Side-chain swaps in a nanobody directed at a Bacteroidota RNA-binding protein

The target was an RNA-binding protein from Bacteroidota, possibly a single domain of it, with the sequence: MRRSKGQPIGEVIKELLKNYDITSKFNEAHIITSWDKLMGPSVTKYTVKIEVEKRILFVKLSNAALKQELSYARQKIKKMLNDEVGEEVLLDVRIY

The starting nanobody, numbered sequentially along its chain, was: EVQLVESGGGLVQAGGSLRLSCVASGITLSESFLAWYRQPPGNERDWVATILSRLILVADSVKGRFTVSRDNAKNTLYLQMNSLEPEDTATYYCWDLENRIWGQGTLVTVSS

Predicted structure:
């Protein structure tokens, strides 16, 4: 190509950021689906809210004993979920 | 490395009882997240029970009939199944949540 197709650099940067945002949202959805698959109905039954924000998984549980058990296993949960997705999506896990 | 071996399945009449065993090696059962699943003939695997370090969760469909226990000295997880119904017919599996390892399964057939 004898030139860049006439695209301004600002338009190229916007397209790159859009693709990054789409990939990030896909990874978030994949983490949430993996939570259901790995933990199973025993845990998902008590999962009130699950979301990923700034690479942190936040899980709200309605069962105090389960909350305590999973809070001790936060690093294990992080590793399990990242391994299932195949990349380091999560930096931390918070159980509340 | 990590290995789960189920046993204790068989043919039992409705209303009867059966105890399944899952012997673990390569992990410390008291520190592990394990589960029982079952796969009825021609169907997908269904969750039965999960044992966490100190907490046991049991599916509503078998609550009151099935209980879970463990023997840490034998590194063995048990599933005590009482008041069995034909709908409980399935291959029962032990599952390690962290290592994502299934056992080979043990067949339970409940006749009417």
């Amino acid at each position: 190509m004898r030139r860049s197709k006439g695209q301004p650099i600002g338009e190229v940067i916007k397209e790159l950021l859009k693709n990054y945002d789409i990939t990030s949202k896909f990874n978030e959805a994949h983490i949430i689906t993996s939570w259901d698959k790995l933990m199973g109905p025993s845990v998902t039954k008590y999962t009130v809210k699950i979301e990923v924000e700034k690479r942190i998984l936040f899980v709200k549980l309605s069962n105090a004993a389960l909350k305590q058990e999973l809070s001790y296993a936060r690093q294990k949960i992080k590793k399990m979920l990242n391994d299932e997705v195949g990349e380091e999506v999560l930096l931390d896990v918070r159980i509340y | 490395e990590v290995q789960l071996v189920e046993s204790g399945g068989g043919l039992v009449q409705a209303g009867g009882s059966l105890r399944l065993s899952c012997v673990a090696s390569g992990i410390t059962l008291s520190e592990s997240f394990l589960a029982w699943y079952r796969q009825p003939p021609g169907n997908e695997r269904d969750w039965v029970a999960t044992i966490l370090s100190r907490l046991i969760l049991v599916a509503d469909s078998v609550k009151g009939r099935f209980t879970v226990s463990r023997d840490n000295a034998k590194n063995t997880l048990y599933l005590q199944m009482n008041s069995l119904e034909p709908e409980d017919t399935a291959t029962y599996y032990c599952w390690d949540l962290e290592n994502r390892i299934w056992g080979q399964g043990t067949l339970v057939t409940v006749s009417s």

All structures and all gains or losses in binding described here were computed predictions, and none was checked by experiment.

The first mutant, F33I in CDR1, was predicted to bind more weakly than the starting design, which served as the initial parent. Phe33 had rested against Leu70 and Ala73 on a target helix, whereas the mutant could not be placed reliably. The shorter, branched isoleucine probably covered this nonpolar patch less well.

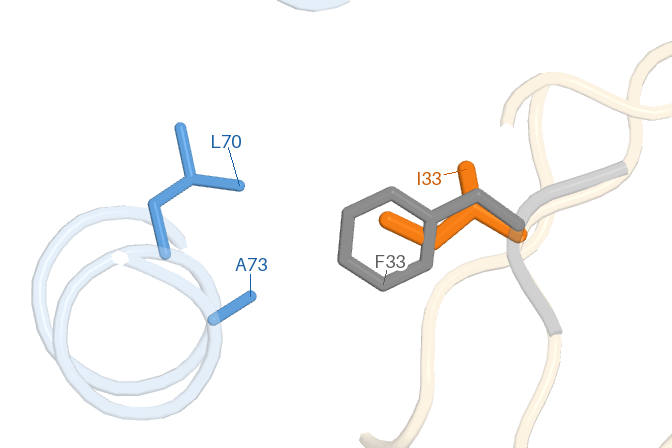
F33I overlaid on the parent's pose near target Leu70 and Ala73, with the old side chain gray, the new one orange and target residues blue. Here and below, any dashes link polar atoms that lie close in one sampled model; only those that persist from model to model count as bonds in the text.

The paired swaps L55M/R100H, in CDR2 and CDR3, also ranked lower. In the parent, Leu55 touched target Ala65, Leu66 and Glu69, while Arg100 lay against target Leu38 and formed a salt bridge with Glu84. A mostly uncharged histidine would be a poor partner for that glutamate, but the mutant's pose was uncertain and neither swap could be singled out.

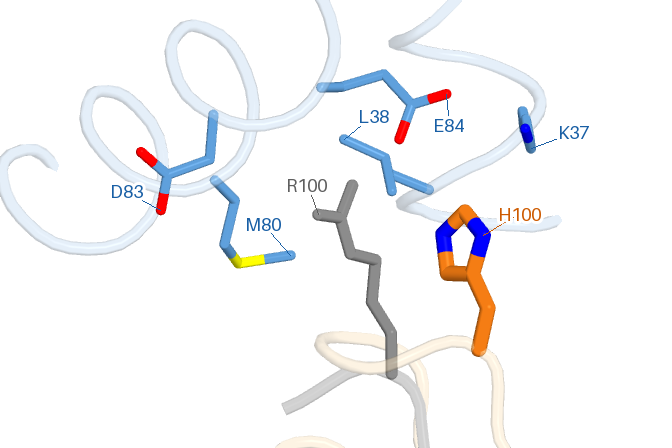
R100H near target Leu38 and Glu84.

With F33W, predicted binding was much stronger. Tryptophan kept the contacts with target Leu70 and Ala73 and also reached Met39, Lys76, Ile77 and Met80. Its larger ring system appeared to fill a mostly hydrophobic surface between target helices that phenylalanine had only partly covered. This mutant became the parent.

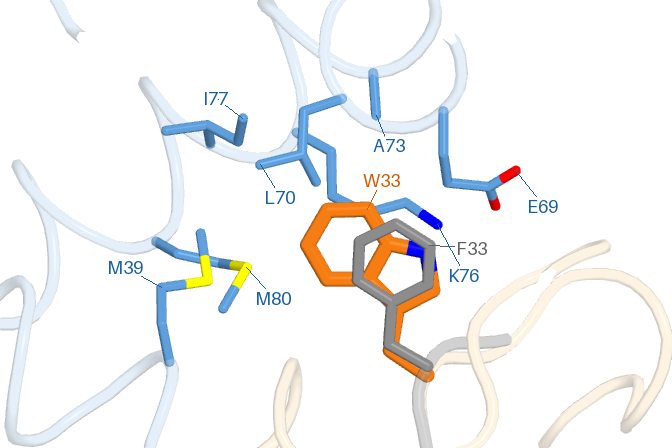
F33W among target Met39, Leu70, Ala73, Lys76, Ile77 and Met80.

L55Q was expected to reduce affinity. Leucine had contacted both Ala65 and Leu66 of the target, but glutamine retained only Ala65. A polar amide was presumably a poor substitute for a hydrocarbon side chain at this greasy spot.

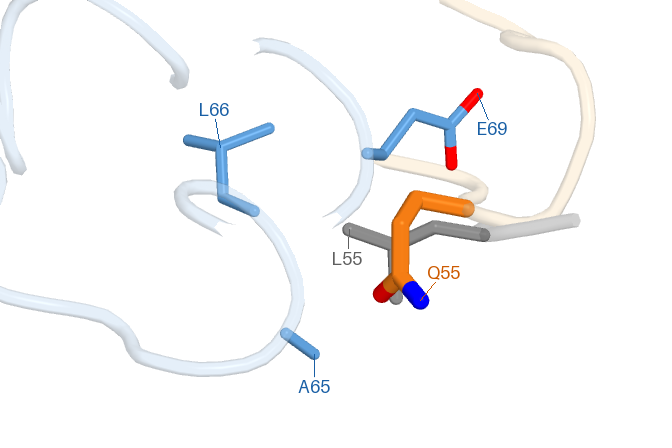
L55Q beside target Ala65, Leu66 and Glu69.

R100K left predicted binding essentially unchanged, and the parent was kept. Like arginine, lysine lay along target Leu38 and paired with Glu84, suggesting that either long, positively charged side chain could serve.

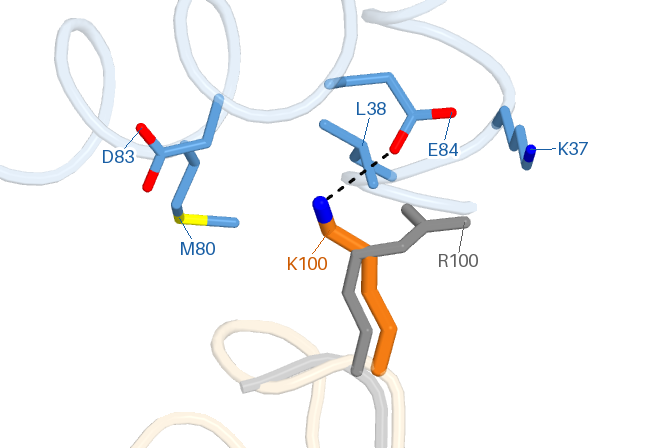
R100K beside target Leu38 and Glu84.

The mutant R54M/L97R, altered in CDR2 and CDR3, ranked far lower. Met54 preserved the backbone hydrogen bond to target Glu69, and binder Ser53 gained a hydrogen bond to that residue. Where Leu97 had touched target Met39, Arg97 contacted Leu38, Met39 and Met80 and hydrogen-bonded to Ser42 and the backbone of Leu38 and Met39. Meanwhile, binder Trp33 lost target Met80. Burying a charge among nonpolar residues may have cost more than the new bonds repaid, although R54M could also have contributed.

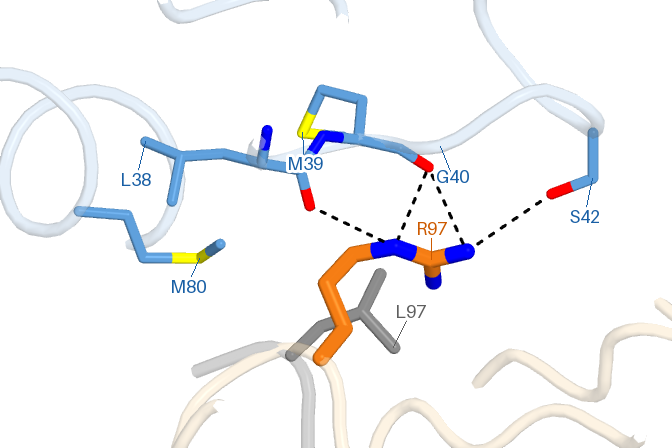
L97R among target Leu38, Met39, Ser42 and Met80.

R54S made no appreciable difference to predicted affinity and was not retained. The backbone hydrogen bond to target Glu69 survived, and serine added one through its side chain. The arginine side chain thus seemed dispensable in this parent.

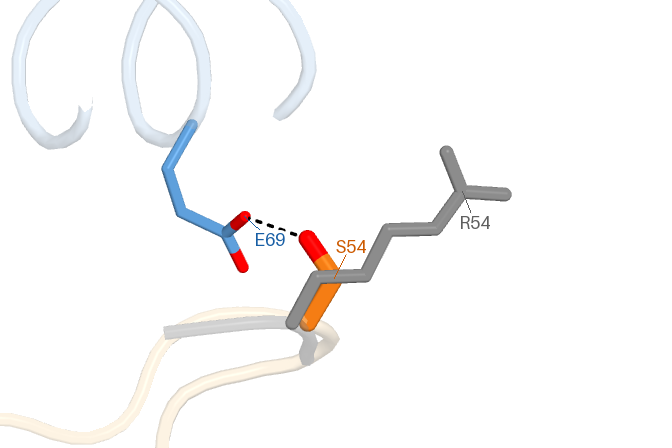
R54S beside target Glu69.

Combining swaps in CDR1 and CDR2, W33Q/T50H was predicted to weaken binding greatly. Trp33 had covered the target's hydrophobic surface and Thr50 had hydrogen-bonded to target Ser42, but no dependable binding geometry emerged for the mutant. Losing the large ring was a likely cause, though crowding by histidine could not be excluded.

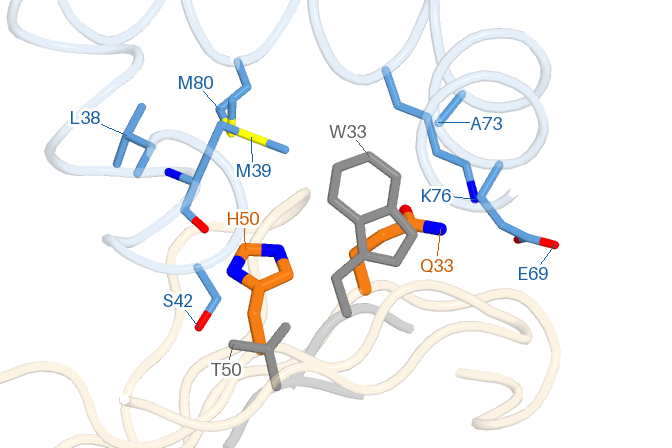
W33Q/T50H near target Met39, Ser42, Ala73, Lys76 and Met80.

Predicted binding was also far weaker for L52P in CDR2. Leu52 had leaned on target Glu69, and with proline the model did not settle on a clear pose. Proline offers little reach and restricts the backbone, so it may have both removed a contact and distorted the loop.

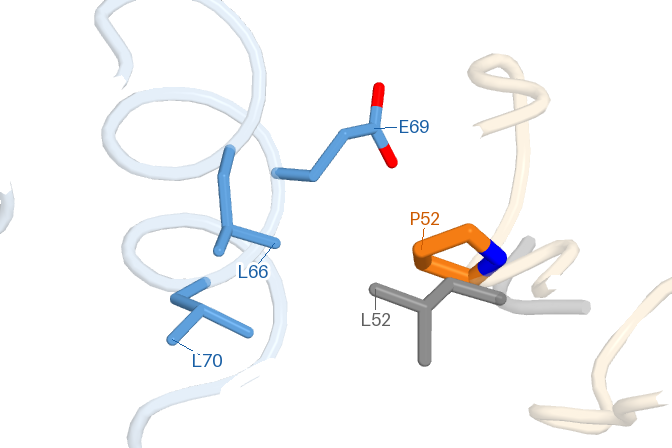
L52P near target Leu66, Glu69 and Leu70.

L57Q/R100S, in CDR2 and CDR3, was expected to reduce affinity. Gln57 stayed against target Ser42, as leucine had, and added a hydrogen bond to its backbone. Ser100, however, only grazed target Leu38 and Glu84. The lost salt bridge offered a plausible explanation, consistent with the tolerance of lysine there, but the two swaps were not separated.

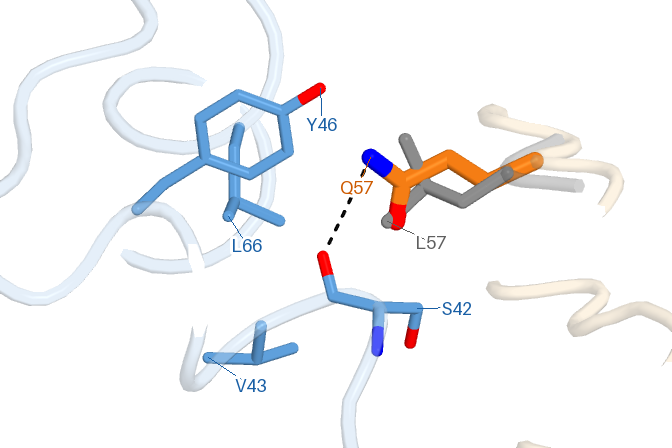
L57Q near target Ser42, Val43, Tyr46 and Leu66.

L52F was predicted to strengthen binding. Whereas leucine had met only target Glu69, phenylalanine also reached Val43, Leu66 and Leu70, and binder Leu57 came into contact with target Leu66. The ring probably filled nonpolar space that leucine had left open. The swap joined F33W in the new parent.

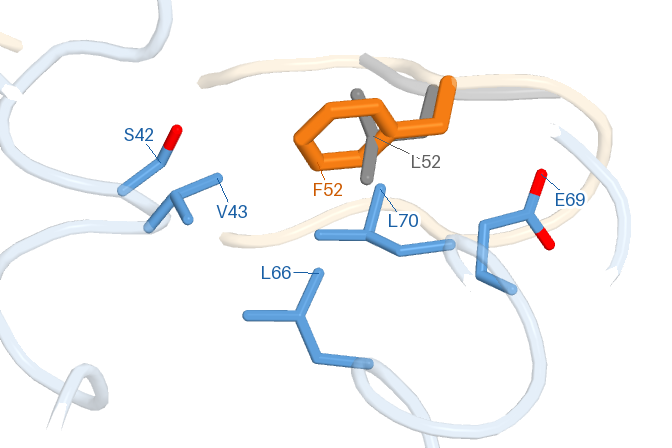
L52F among target Val43, Leu66, Glu69 and Leu70.

The T50Y mutant ranked far below this parent. Tyrosine gave up threonine's hydrogen bond to target Ser42, bonding instead to the backbone of Met39 and pressing against Met39, Gly40 and Ser42. Binder Phe52 also lost target Leu70. The bulky ring may have pushed the surfaces out of their earlier fit, despite making more contacts itself.

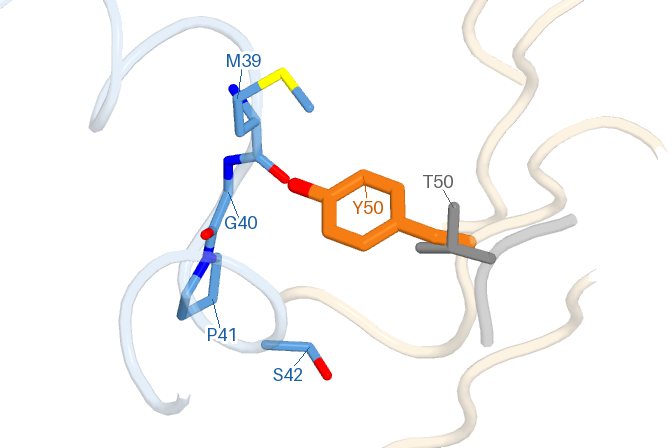
T50Y beside target Met39, Gly40 and Ser42.

For F52R, predicted binding was much weaker. Phenylalanine had nestled among target Val43, Leu66, Glu69 and Leu70, while the arginine mutant had no trustworthy placement. Although Glu69 offered an opposite charge, the site's otherwise nonpolar character apparently mattered more.

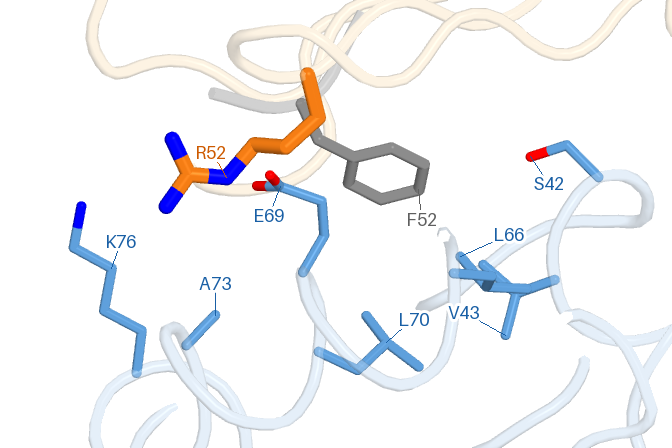
F52R near target Val43, Leu66, Glu69 and Leu70.

L55I/L97Y ranked lower than the parent. Ile55 kept leucine's contacts with target Ala65, Leu66 and Glu69, and Tyr97 kept target Met39 while adding a hydrogen bond to Ser42. Elsewhere, binder Phe52 lost target Glu69 and Leu70, and binder Ser53 lost its backbone hydrogen bond to Glu69. Binder Leu57 gained target Tyr46, and binder Arg100 approached the like-charged target Lys37. These shifts suggested a less favorable seating of CDR2, without showing which swap caused it.

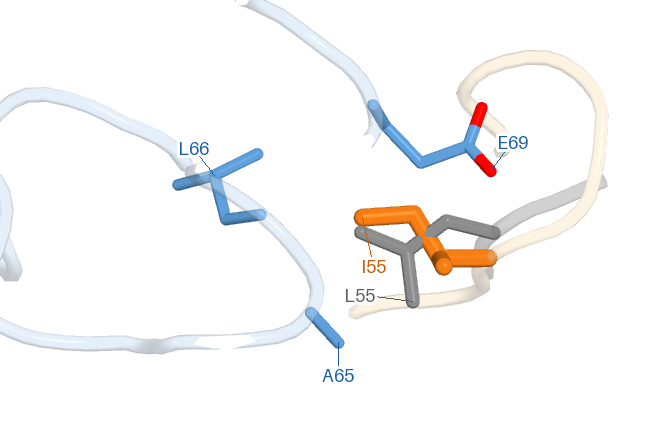
L55I beside target Ala65, Leu66 and Glu69.

S53P/L97Y, in CDR2 and CDR3, was expected to enhance affinity, and both swaps were carried forward. The contacts did not explain the gain. Pro53 only brushed target Glu69, losing serine's backbone hydrogen bond, and Tyr97 touched target Met39 as leucine had. Binder Trp33 lost target Met80, and binder Phe52 lost target Val43 and Leu70. Proline may have stiffened the loop, or tyrosine may have covered Met39 better, but neither was tested alone. Since tyrosine was compatible with a gain here, suspicion for the preceding loss fell more on L55I.

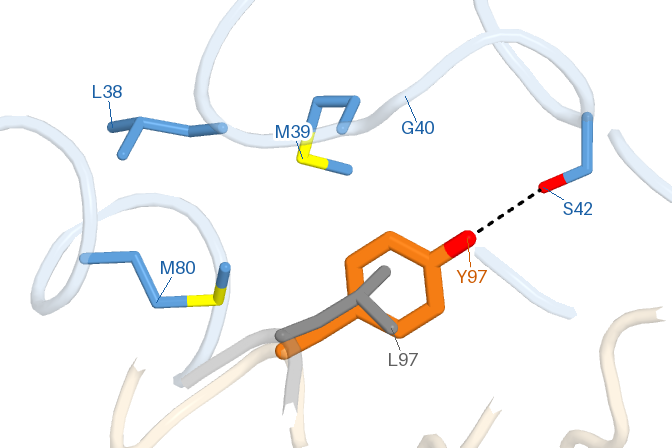
L97Y near target Leu38, Met39, Ser42 and Met80.

E98D in CDR3 ranked about level with the new parent and was not adopted. Aspartate maintained glutamate's contact and salt bridge with target Lys76, while binder Phe52 regained target Val43. With the negative charge preserved, the shorter side chain seemed to matter little.

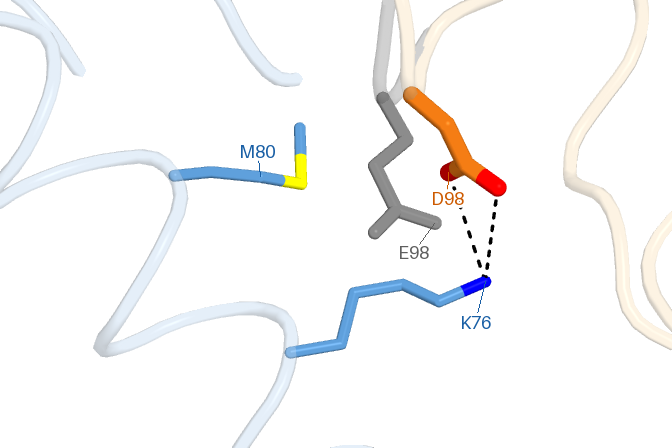
E98D near target Lys76 and Met80.

L55A was predicted to weaken binding sharply. Leucine had lain across target Ala65, Leu66 and Glu69, but alanine scarcely reached Ala65 and Glu69 and no longer met Leu66. New contacts from binder Leu57 to target Tyr46 and Leu66 did not compensate. As with glutamine, the loss of hydrophobic coverage was the likely cause.

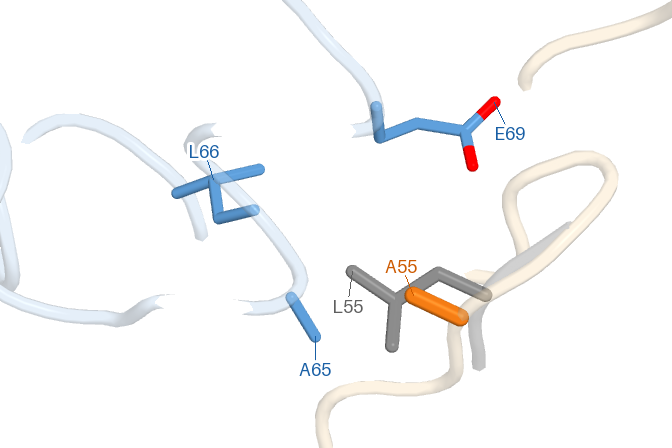
L55A beside target Ala65, Leu66 and Glu69.

The best design overall carried F33W/L52F/S53P/L97Y. It ranked far higher than the starting nanobody and had a confidently modelled interface. Its sequence was: EVQLVESGGGLVQAGGSLRLSCVASGITLSESWLAWYRQPPGNERDWVATIFPRLILVADSVKGRFTVSRDNAKNTLYLQMNSLEPEDTATYYCWDYENRIWGQGTLVTVSS

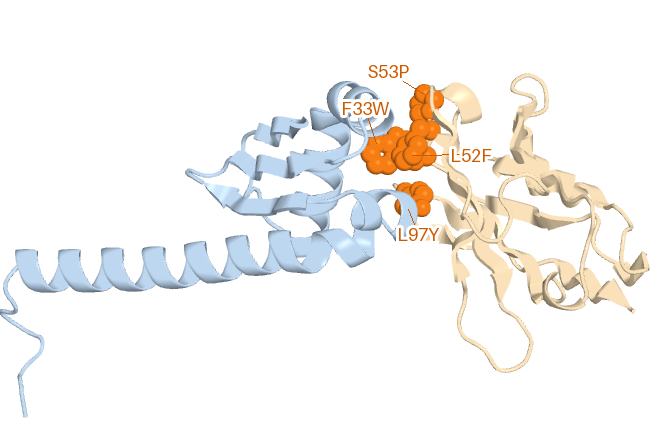
The final complex, with the target pale blue, the binder pale orange and the side chains altered by F33W/L52F/S53P/L97Y as orange spheres.

Taken together, the predictions favored broad nonpolar coverage of the target's helices. Binder position 33 did best with tryptophan, against target Met39, Leu70, Ala73, Lys76 and Ile77, and position 52 with phenylalanine, against target Leu66 and Glu69. Leucine remained the preferred residue at 55, over target Ala65 and Leu66, and threonine at 50, hydrogen-bonded to target Ser42. Pro53 and Tyr97 were favored as a pair.

Around this core, the better-ranked designs kept an acidic residue at binder position 98 for target Lys76 and a long basic one at 100 for target Glu84, while position 54 tolerated serine. The predictions argued against smaller or polar side chains at 33 and 55, proline or arginine at 52, a bulky ring at 50 and, less certainly, arginine at 97. Extra hydrogen bonds did not by themselves raise a design's rank, and the clearest predicted gains came from aromatic rings that extended existing hydrophobic contacts.